# Shaping a nanobody against a nucleotidyltransferase domain

Our target is a polymerase beta nucleotidyltransferase domain-containing protein from Chloroflexota: MALDITPEQMAVYQATARRRRQQKAQALAARHQRAWQVAREGAQLLKERFGARRVVVFGSALFPEKFYVRSDVDLAVWGVPERLYYRAVSRLLSLDPGISVDLVEAELAPPELLATIEREGVVL

Our starting binder is this nanobody: QVQLQESGGGLVQAGGSLRLSCAASGRGFSIISMGWFRQAPGTEREFVAAIRWSSGTTYYADSVKGRFTISIDKAKNTVYLQMNSLKPEDTAVYYCAARTRGRDGMQRLYWGQGTQVTVSS

Let's look at the site. A target helix presents Glu82, Tyr85, Tyr86 and Val89 to the binder's loops and framework. Beside it, the binder's CDR3 loop meets a target strand running through Asp102, Val104 and Glu105. We number each chain sequentially, without an antibody scheme.

Every structure and every effect on binding here is computed; none is measured in a laboratory. We compare each mutant with the best design so far, the reference.

## S33R and Y59R

These mutations make the binder's predicted binding far worse. In the reference, its Ser33 hydrogen-bonds to target Tyr86, and its Tyr59 to target Glu82. The mutant cannot be placed reliably. Arginine may be too long for the serine's spot, but we cannot separate the two changes.

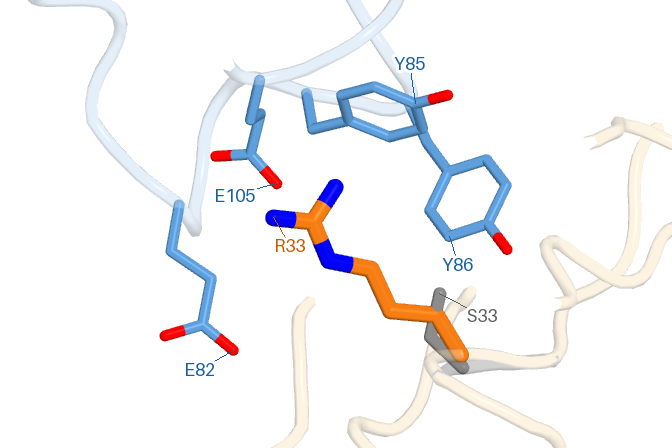
S33R, overlaid on the reference pose near target Tyr85 and Tyr86, with the old side chain gray, the new one orange and target residues blue. Each close-up shows one of several predicted models, with close polar atoms joined by dashes; the text counts only contacts that most of the models share.

## A50W and M106W

This pair is expected to weaken binding. Binder Ala50 in CDR2 sits against target Tyr86, while Met106 in CDR3 rests on target Phe58 and Leu113. Tryptophan is hydrophobic too, but much bulkier. Crowding is plausible, though we have no dependable structure to show it.

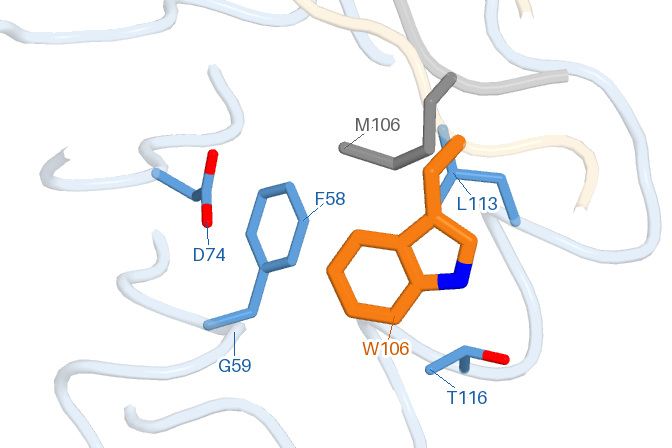
M106W beside target Phe58, Asp74 and Leu113.

## G35R and R99S

Carrying these, the binder is severely impaired in modelled binding. Its Gly35 has no lasting target contact, but its Arg99 hydrogen-bonds to target Tyr85 and forms a salt bridge with Glu105. The new arrangement is uncertain; serine may fall short of those partners, and arginine may not fit where glycine sits.

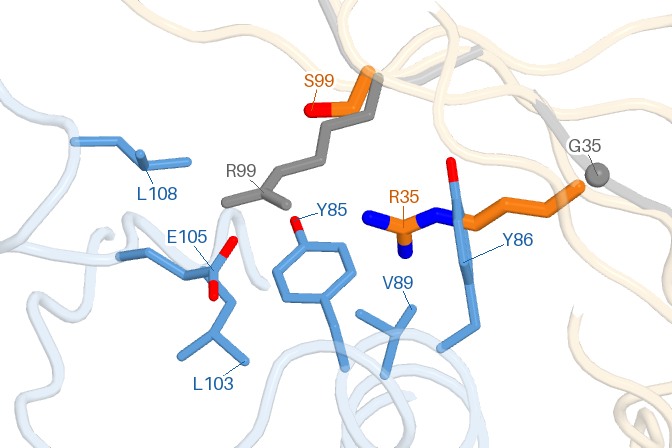
R99S and G35R, overlaid on the reference pose near target Tyr85, Tyr86 and Glu105.

## R52L and Y59G

The prediction here is a binder that holds the target less well. Both of the original CDR2 residues engage target Glu82, Arg52 through a salt bridge and Tyr59 through a hydrogen bond. No clear pose emerges, but leucine and glycine lack polar side chains, so that acid is probably left without partners.

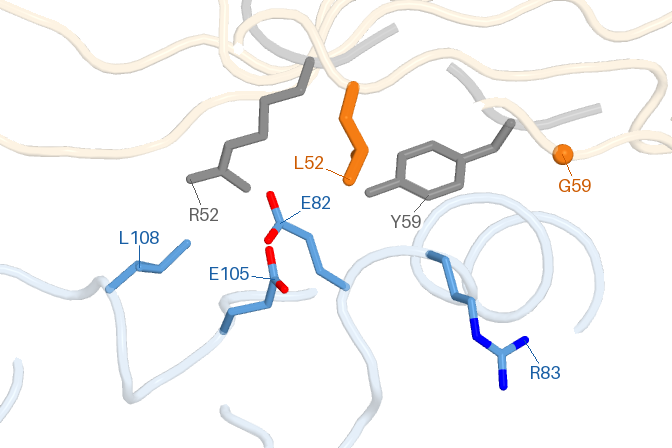
R52L and Y59G near target Glu82 and Arg83.

## R101L and R108K

These are expected to leave binding about as it is. In CDR3, Leu101 gives up arginine's hydrogen bond to the backbone of target Leu108. Meanwhile, binder Lys108 forms a salt bridge with target Asp102, which Arg108 only grazes. The effects may cancel, or both may be small. We keep the starting design.

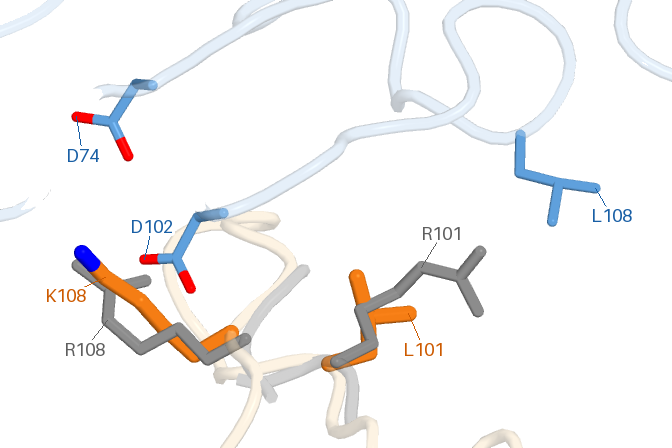
R108K and R101L with target Asp74, Asp102 and Leu108.

## R52H and R99P

With this pair, computed binding falls below the reference. The binder's original arginines pair with target Glu82 and Glu105, respectively. Histidine is shorter and mostly neutral, while proline constrains the backbone and cannot donate a hydrogen bond. Either could matter, since the mutant's contacts are unresolved.

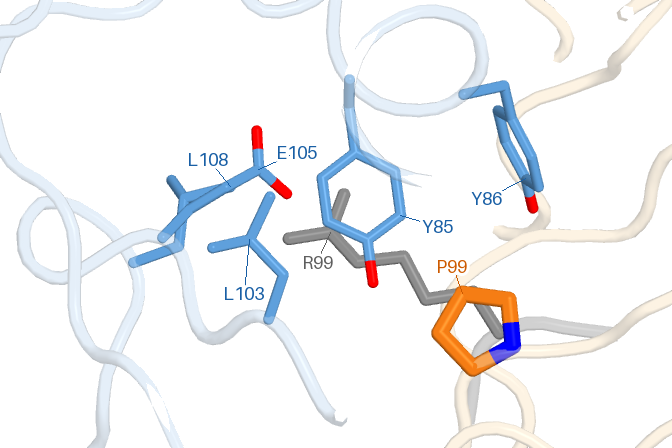
R99P near target Tyr85, Tyr86 and Glu105.

## Y59K and G105K

The two lysines make the nanobody bind far worse in the prediction. Its Tyr59 lies against target Glu82 and Arg83, and its Gly105 skims target Pro110 and Leu113. Without a trustworthy pose, we can only suspect that a long, charged side chain suits that nonpolar proline and leucine poorly.

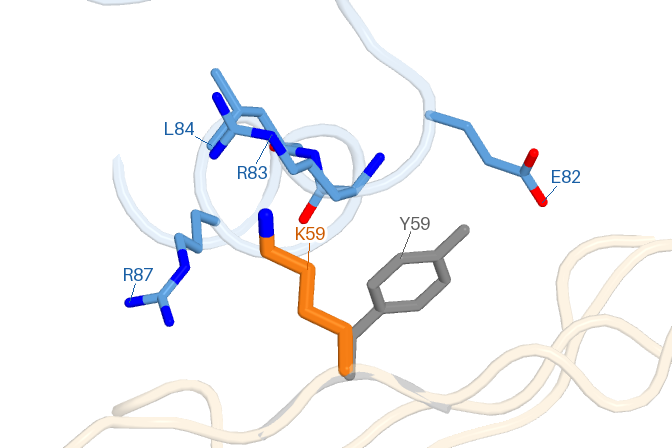
Y59K, overlaid on the reference pose near target Glu82, Arg83 and Arg87.

## D104T and L109I

Together these are expected to improve binding greatly. Binder Ile109 keeps leucine's contact with target Val89 and adds a backbone hydrogen bond to target Asp102. Binder Thr104 brushes target Pro110 and Leu113, whereas aspartate has no steady partner. Nearby, binder Met106 gains packing against target Val104, and binder Arg108 a salt bridge with target Asp74, although binder Ser33 loses its backbone bond to Tyr86.

Both new residues are beta-branched, which may help CDR3 lie extended along the target strand, but we cannot credit either alone. This mutant becomes our reference.

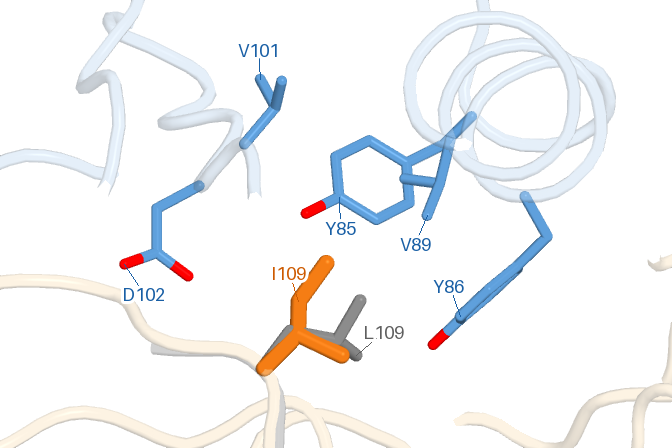
L109I near target Val89, Val101 and Asp102.

## R99K and R108Y

Relative to the new reference, this binder is heavily impaired in predicted binding. Its Lys99 retains the salt bridge to target Glu105 but loses the hydrogen bond to Tyr85. Its Tyr108 leans on target Arg70, abandoning arginine's salt bridges with Asp74 and Asp102. The lost polar contacts probably outweigh the new packing.

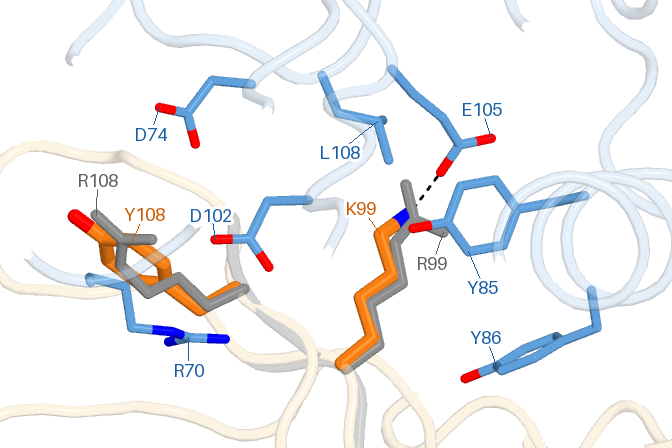
R99K and R108Y with target Arg70, Asp74, Tyr85, Asp102 and Glu105.

## Y59W and R99V

These make modelled binding worse. Binder Trp59 still covers target Glu82 and Arg83, without the hydrogen bond. Binder Val99 touches target Tyr85 and Tyr86 but loses arginine's polar links to Tyr85 and Glu105. Binder Gln107 picks up hydrogen bonds to that same pair, and Ser33 regains its backbone bond, apparently without making up the difference.

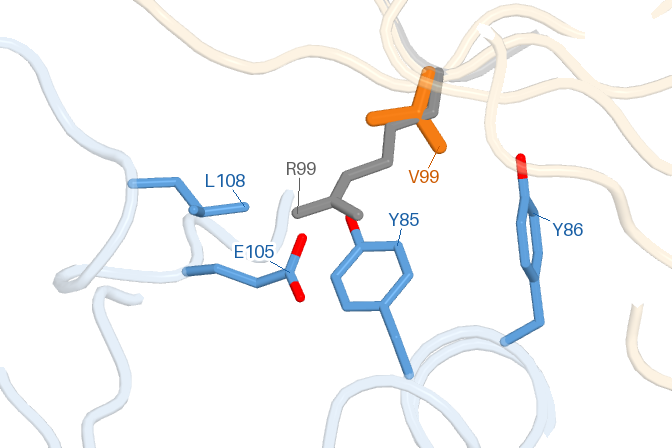
R99V beside target Tyr85, Tyr86 and Glu105.

## Y59N and Q107I

We expect this pair to weaken binding sharply. Binder Gln107 lies on target Val104 and hydrogen-bonds to the backbone of Glu105, something isoleucine's side chain cannot do. Asn59 also removes the binder's ring from target Glu82 and Arg83. Both are possible causes, as the mutant has no well-defined pose.

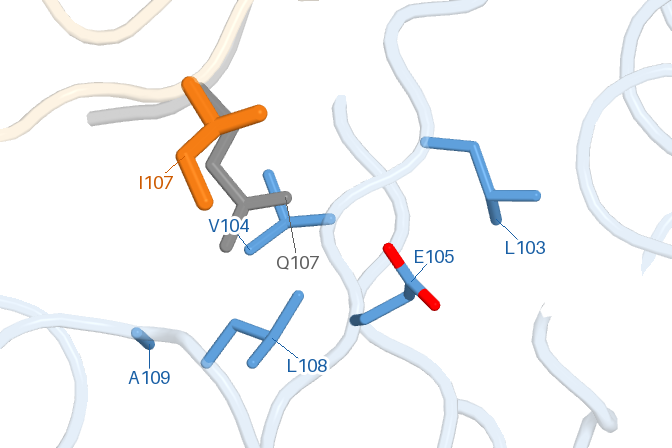
Q107I near target Leu103, Val104 and Glu105.

## Q107V and I109R

Carrying these, the binder falls far behind the reference in computed binding. Its placement is unclear, so we reason from the old contacts. Valine cannot reproduce binder Gln107's side-chain bond to the target strand, and Arg109 brings a charge to where isoleucine meets the target's nonpolar Val89.

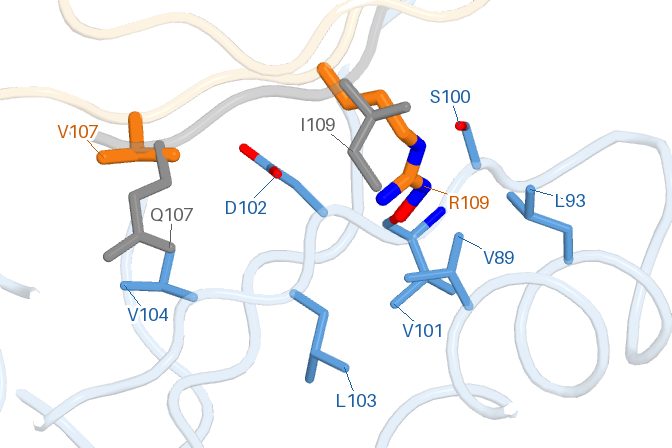
I109R and Q107V with target Val89, Asp102 and Val104.

## T104A and Q107T

These mutations leave predicted binding much worse. Binder Ala104 loses threonine's light contacts. Binder Thr107 hardly reaches target Val104 and no longer bonds to the Glu105 backbone. Other contacts go too, including binder Glu44's hydrogen bond to target Ser94. Threonine is polar, so glutamine's length may matter as well as its chemistry.

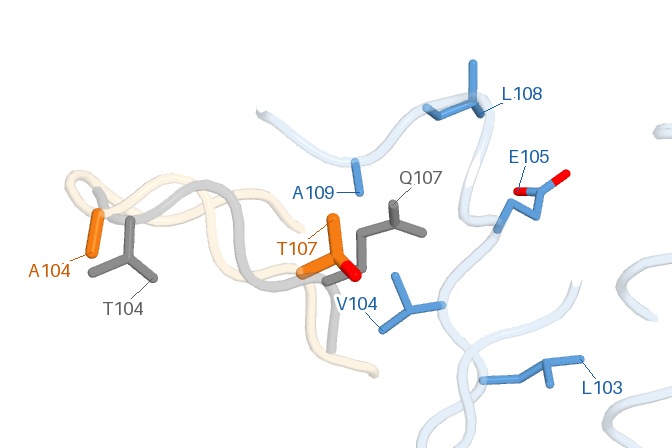
Q107T and T104A, shown with target Val104 and Glu105.

## S33R and R101K

This combination is expected to weaken binding greatly. Binder Arg101 only grazes target Leu108 in this reference, whereas Ser33 nestles against target Tyr86 and hydrogen-bonds to it. Once again, a mutant containing S33R has no reliable pose. That suggests crowding at Tyr86, though we never see S33R alone.

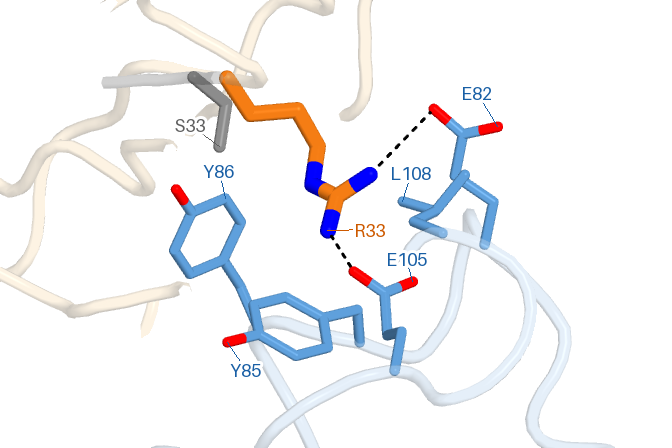
S33R among target Glu82, Tyr85, Tyr86 and Glu105.

## Q107M and I109Y

With these, the binder is strongly impaired in modelled binding. Methionine has the reach of binder Gln107 but lacks the amide that bonds to the target backbone. Tyrosine may be too large for Ile109's place against target Val89. The complex is too uncertain to confirm either idea.

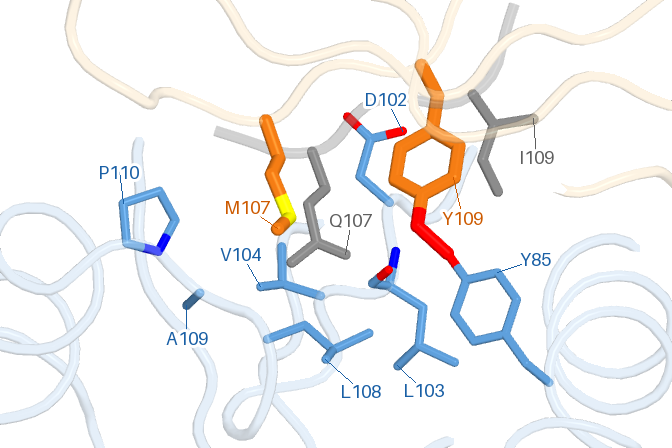
I109Y and Q107M near target Tyr85, Asp102 and Val104.

## Y59T and R99H

These make the nanobody bind better in the prediction. Its His99 keeps the hydrogen bond to target Tyr85 and the packing against Tyr85 and Glu105, and adds a backbone hydrogen bond to Tyr86. Arg99's salt bridge is gone, but binder Arg52 now pairs with target Glu105.

Binder Thr59 exchanges tyrosine's contacts for a hydrogen bond to the backbone of target Arg83. Binder Ile32 reaches target Leu108 and Ser33 recovers its backbone bond, while Met106 leaves target Val104. The gain may come from this redistribution as a whole, and we keep both mutations.

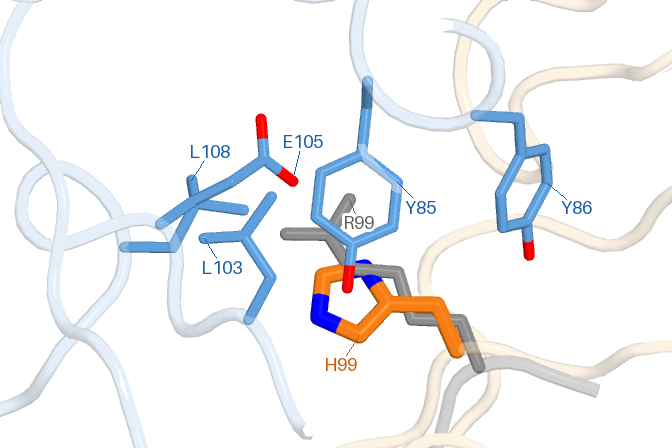
R99H beside target Tyr85, Tyr86 and Glu105.

## D104T, L109I, Y59T and R99H together

Our best design carries these four mutations. It has a confidently modelled interface and is predicted to bind far better than the start.

Here is its sequence: QVQLQESGGGLVQAGGSLRLSCAASGRGFSIISMGWFRQAPGTEREFVAAIRWSSGTTTYADSVKGRFTISIDKAKNTVYLQMNSLKPEDTAVYYCAAHTRGRTGMQRIYWGQGTQVTVSS

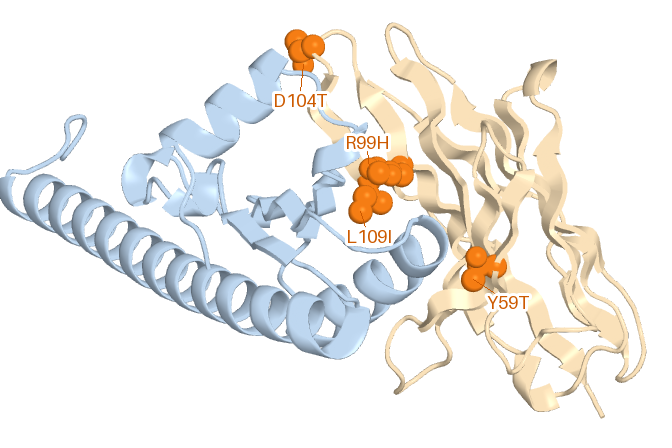
The whole final complex, with the target pale blue, the binder pale orange and side chains that differ from the start as orange spheres.

So what does this target want? Our mutations come in pairs, so preferences at single positions are inferences. Along the helix, the predictions favor surrounding target Tyr86 with the binder's small Ser33 and Ala50 and aromatic Phe37 and Phe47. At binder position 99, they favor a side chain that hydrogen-bonds to target Tyr85, as histidine and arginine do. Positive charge there seems dispensable when binder Arg52 serves both target Glu82 and Glu105. Binder position 59 need not be aromatic, since threonine works alongside His99.

Along the strand, the predictions favor a CDR3 with threonine at 104, a flexible hydrophobic Met106, and Gln107 reaching the target backbone. They also favor a positive residue at 108 facing target Asp102, and isoleucine at 109 against target Val89.

They argue against bulky replacements at binder positions 33, 35, 50, 105, 106 and 109, against removing the charge at 52 or 108, and against replacing Gln107: every mutant that does so suffers a large predicted loss.